# Swapping side chains in a minibinder against Spiroplasma Prp

The target was the ribosomal processing cysteine protease Prp from Spiroplasma: MIIAEFVYVDKTINNFNVRGHANFDNYGKDIVCSAVTGIVSGALNAFDSLYNDCFKIDVKTNKISVNILKNTKEVSILLNFLLIQLETISTQYPENFIIKKVGE

The starting binder was an 83-residue helical protein: NDLSDEERRRRMRRILITVMSSVFNFVMSNPGADKDEVKEQAERYIEVARRKMGMSDEEYREARRLAFDDIDEFFEELEKENQ

The site spanned a helical stretch of the target from Asp30 to Asn52, neighbouring strands, and a loop at Thr61 and Asn62. The binder's first helix lay across it, with Arg13 paired with target Asp48, Ile17 against target Leu44, and Phe24 among the strands. From its third helix, Asp70 and Phe74 met the loop. All structures and binding effects here were computed; none were measured. Each design was built on, and compared with, the best so far, called the working design.

1. Binding was evaluated for V23I, F24L, S29L and P31M, which were predicted to hurt it greatly. No reliable pose emerged. Phe24 had rested against target Val18, Arg19, Thr37 and Asn62 to Ile64, a surface that leucine may have been too small to cover.

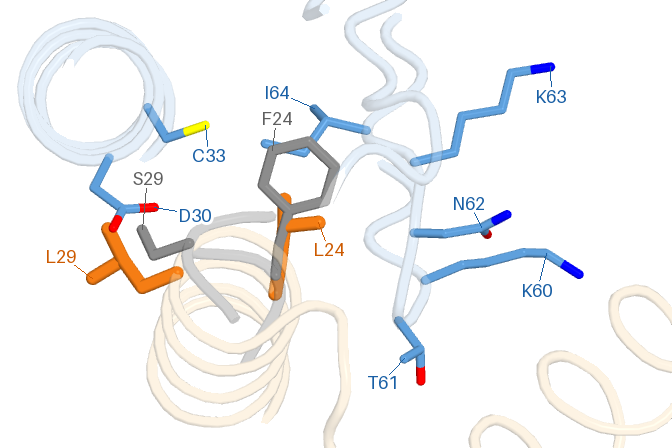
F24L and S29L near target Asp30, Cys33 and Lys60 to Ile64, with old side chains gray, new ones orange and target residues blue. Throughout, dashed lines are the polar contacts of just the one model drawn; only those that persist from model to model count as bonds in the text.

2. The predicted outcome for F24V, D70F and F74I was a large loss. The binder could not be placed with confidence. The swaps removed two aromatic rings from the interface, along with the carboxylate that had hydrogen-bonded to target Thr61.

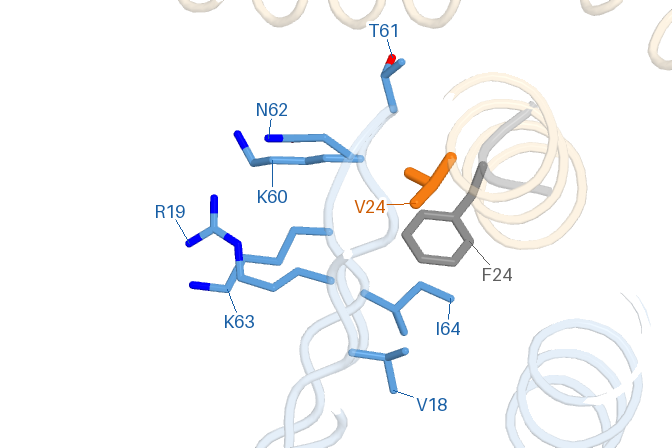
F24V beside target Val18, Arg19 and Lys60 to Ile64.

3. Swapping in T18N, S29K and F74Y was a predicted improvement. Asn18 hydrogen-bonded to target Asn45, which threonine had only grazed. Lys29 reached farther than serine and lay against target Asp30 and Cys33, bringing positive charge near an acid. Tyr74 kept the loop contacts. No swap could be credited alone, and all three entered the working design.

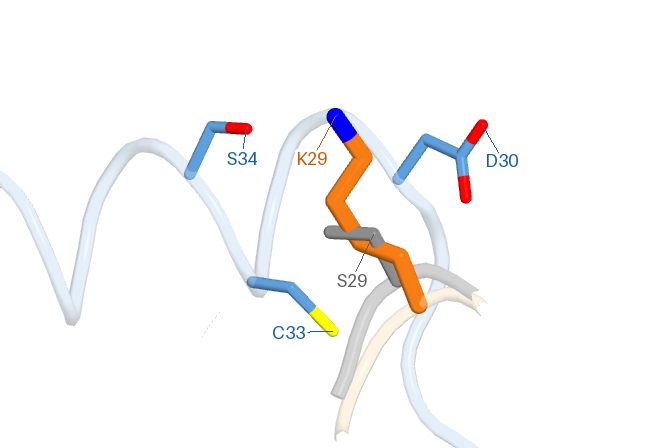
S29K beside target Asp30, Cys33 and Ser34.

4. M28Q, K29S, E43L and E81A together neither helped nor hurt predicted binding. Gln28 turned methionine's contact with target Gly20 into a backbone hydrogen bond, while Ser29 gave up target Cys33, so the effects may have cancelled. Binder positions 43 and 81 made no lasting contact. The working design stood.

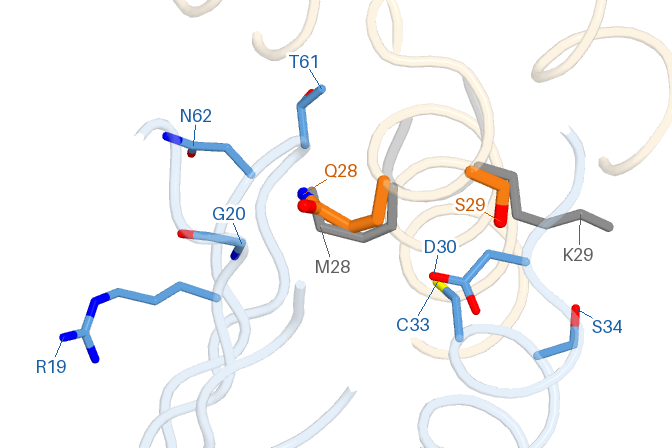
M28Q and K29S near target Gly20, Asp30 and Cys33.

5. For I17L, N18D, V23F and D70M, the computed result was a heavy loss. No dependable pose was found. Methionine could not reproduce Asp70's hydrogen bonds to target Thr61, and Asp18 may have brought unwelcome charge near target Asp48.

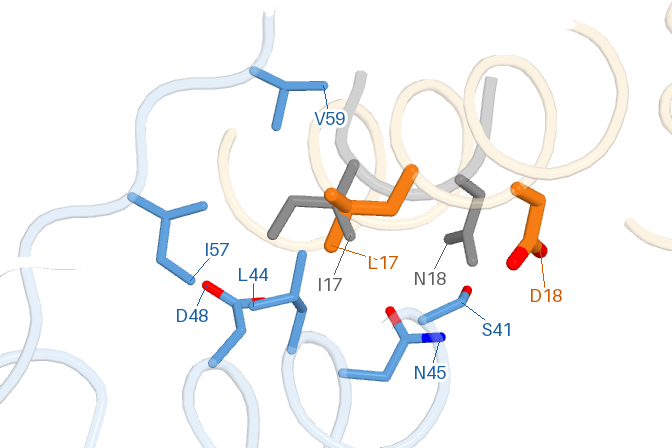
I17L and N18D near target Leu44, Asn45, Asp48 and Ile57.

6. D2P, R10A, M28Q and M55L were a likely improvement in the model. Gln28 again bonded to the backbone of target Gly20, this time with Lys29 retained, and binder Asn25 gained a bond to target Ser34. Position 10 only brushed the target and positions 2 and 55 stayed clear, so contacts did not reveal their share. All four swaps joined the working design.

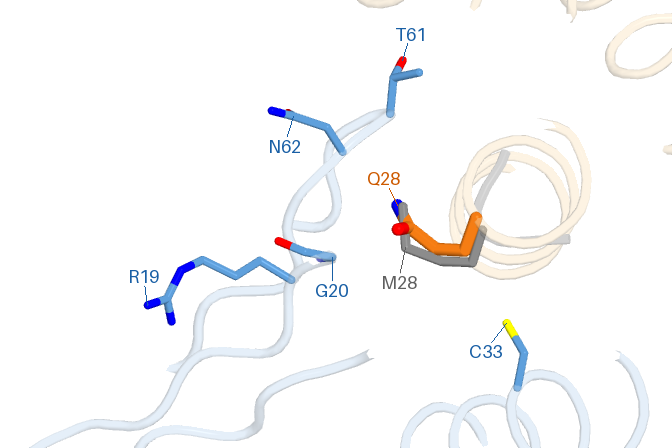
M28Q beside target Arg19, Gly20 and Cys33.

7. Binding was modelled for V23K, K29R and Y74W, which hurt it badly. Lys23 hydrogen-bonded to target Thr61, and Trp74 stayed on the loop. Arg29 formed a salt bridge with target Asp30 but dropped lysine's bond to Ser34, while binder Met20 lost target Lys60. The new polar contacts apparently did not repay those losses.

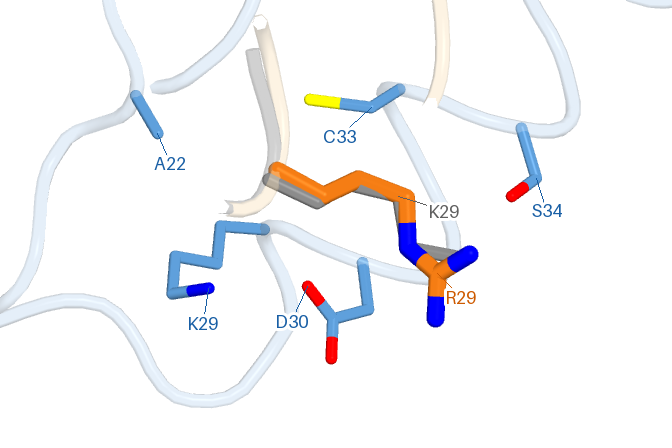
K29R beside target Asp30, Cys33 and Ser34.

8. Against the working design, M20G, F24Y and Q28N gave a large predicted loss. Glycine left target Val59 and Lys60 largely uncovered, and Tyr24 lost target Arg19. Asn28 bonded to the backbone of target Gly20 and Ala22, but binder Val23 and Asp70 loosened their hold around the loop.

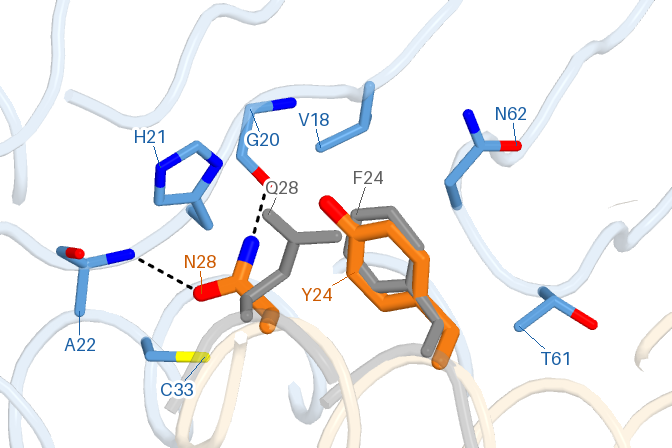
F24Y and Q28N near target Val18, Gly20, Ala22 and Asn62.

9. R14Q, M20N and F24E were likely a major setback. The binder took a different pose, with Gln14 bonded to target Ser41, Asn20 to the Lys60 backbone and Glu24 to His21. Polar groups had replaced two hydrophobic side chains, which probably undid the original seating.

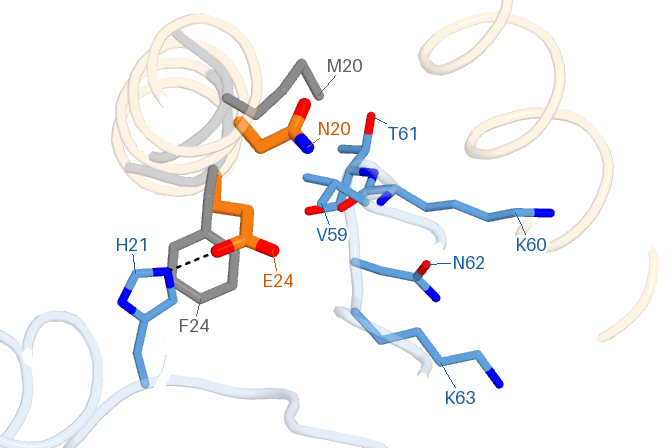
F24E and M20N near target His21 and Val59 to Lys63.

10. When N18V, F24Y, N25E and Q28D were evaluated, they sharply hurt predicted binding. Binder Val18 could not hydrogen-bond to target Asn45, and Tyr24 left target Val18 and Ile64. Glu25 still bonded to target Ser34, but Asp28 sat close to target Asp30, where like charges would repel.

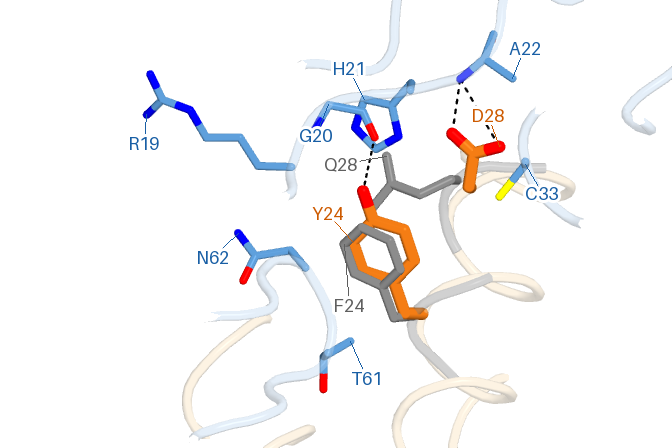
F24Y and Q28D near target Arg19, Gly20, Ala22 and Cys33.

11. The computed outcome for S21A, F24L, D70A and Y74R was a severe loss. The model settled on no convincing pose. Ser21 had made only light contact, so the likelier causes were the missing rings and the lost Asp70 bonds, all around the target's loop.

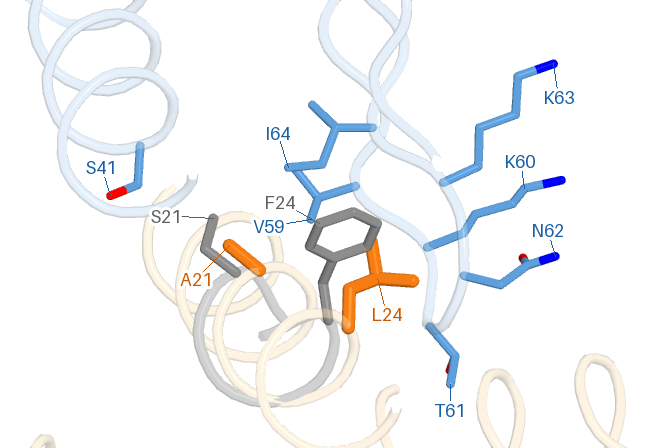
F24L and S21A near target Ser41 and Val59 to Ile64.

12. V23Q, Q28T, K29Y and D70Q were likely a large setback. Both new glutamines bonded to target Thr61, but Thr28 lost the bond to target Gly20. Tyr29 and binder Asn25 made none to target Ser34, and binder Ile17 left target Leu44, suggesting that the helix had shifted.

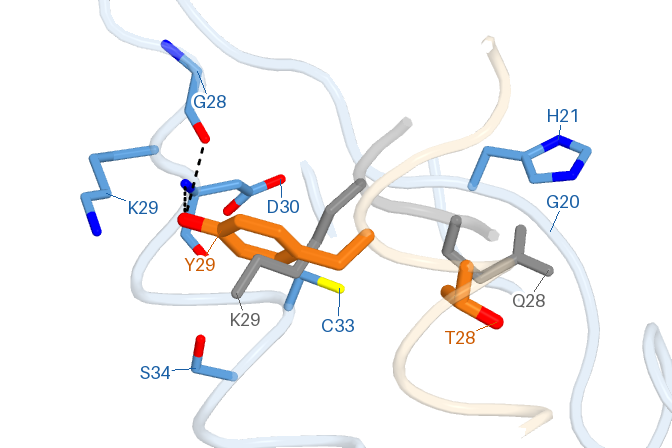
Q28T and K29Y near target Gly20, His21, Asp30 and Ser34.

13. Binding was computed for R14D, N18L and F24L, which harmed it greatly. No trustworthy pose resulted, as in the earlier designs with leucine at 24. Leu18 also lacked the amide that had bonded to target Asn45, so the cause could not be isolated.

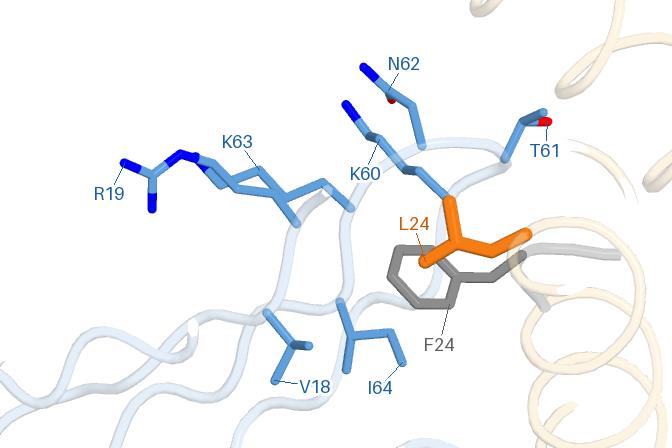
F24L beside target Val18, Arg19 and Lys60 to Ile64.

14. With the working design as reference, I17V, N18V, S21L and V27L gave a predicted loss. Leu21 and Leu27 added packing on target Leu44 and Asn62, respectively. However, the smaller Val17 lost target Leu44 and Asp48, position 18 lost Asn45, and binder Arg13's salt bridge broke. Extra hydrophobic contact seemingly did not compensate.

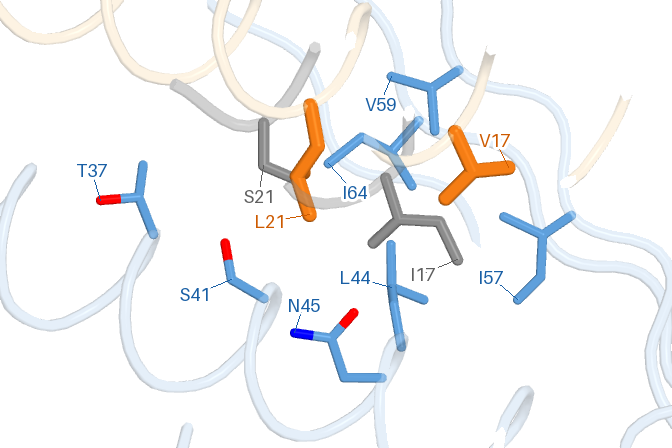
I17V and S21L near target Ser41, Leu44, Ile57 and Val59.

15. A10L, M20L, K29R and Y74F were a probable setback. Leu20 kept target Val59 but missed Lys60, which the longer methionine had reached. Arg29 again traded the bond to target Ser34 for a salt bridge with Asp30. Contacts at binder positions 10 and 74 were unchanged.

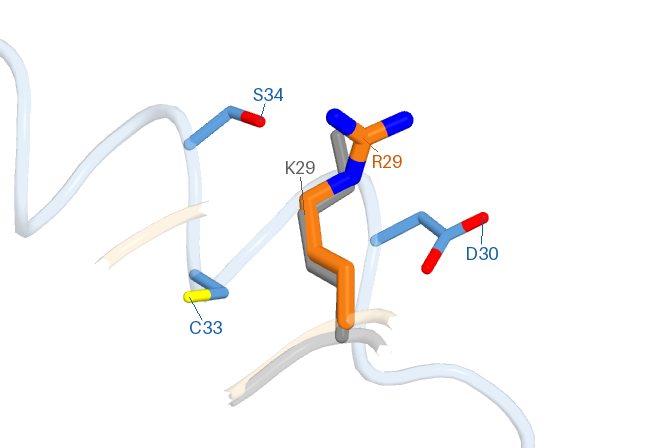
K29R beside target Asp30, Cys33 and Ser34.

16. Evaluation of R13E, R14Y, F24Y and K29F predicted serious harm to binding. Glu13 reversed the charge facing target Asp48, ending that salt bridge and the bond to target Asn52. Tyr24 bonded to the backbone of target Val18 but lost Arg19, while Phe29 left target Asp30.

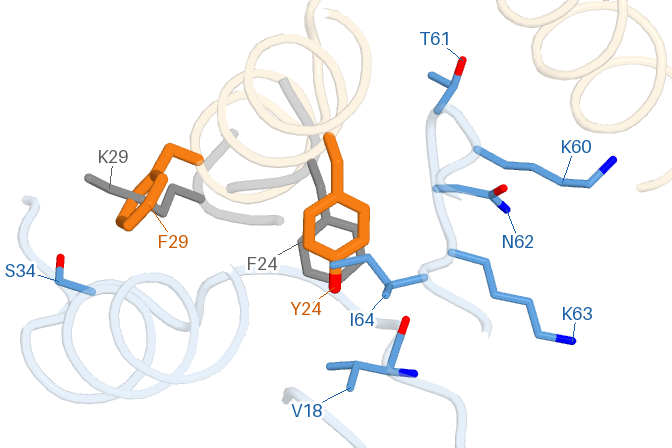
F24Y and K29F near target Val18, Ser34 and Asn62 to Ile64.

17. The modelled outcome for M20Y, V23L and K29R was a large loss. Tyr20 missed target Lys60, Leu23 stayed on target Thr61, and Arg29 once more paired with Asp30 without bonding to Ser34. These modest changes did not fully explain the size of the drop.

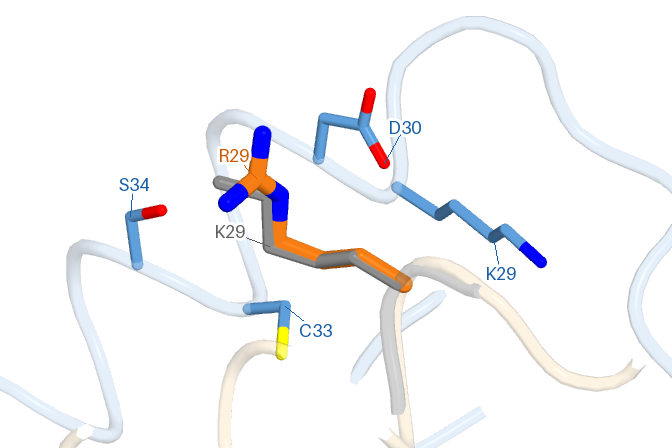
K29R beside target Asp30, Cys33 and Ser34.

Design 6 was the best overall, with a confidently modelled interface and better predicted binding than the start. It carried D2P, R10A, T18N, M28Q, S29K, M55L and F74Y: NPLSDEERRARMRRILINVMSSVFNFVQKNPGADKDEVKEQAERYIEVARRKMGLSDEEYREARRLAFDDIDEYFEELEKENQ

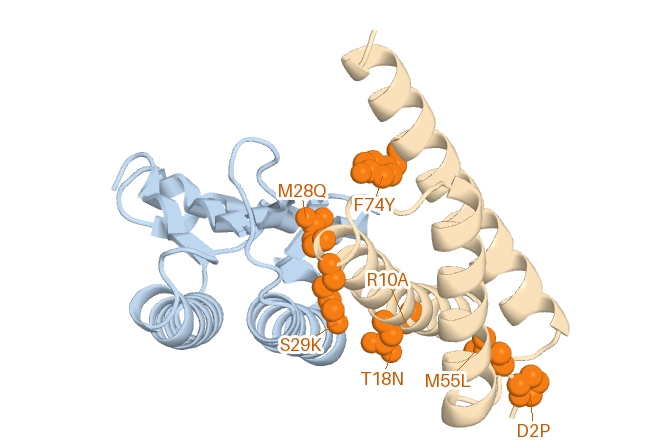
The final complex, with the target pale blue, the binder pale orange and side chains that differ from the start as orange spheres.

The predictions favored a hydrophobic centre on the binder: Ile17 against target Leu44 and Ile57, Met20 across Val59 and Lys60, and Phe24 among the strands. Every design that replaced Phe24, even with tyrosine, was predicted to be far worse, although swaps always came in groups and individual roles remain inferences.

Around that centre, the predictions favored matched polar groups: Arg13 for target Asp48 and Asn52, Asn18 for Asn45, Asn25 for Ser34, Gln28 for the Gly20 backbone, and Lys29 beside Asp30 and Ser34. The target's loop suited a small Val23, a hydrogen-bonding Asp70 and an aromatic Tyr74. The predictions argued against shrinking the hydrophobic side chains or making them polar, placing acids near target Asp30 or Asp48, and using arginine at binder position 29, whose salt bridge never came with a gain.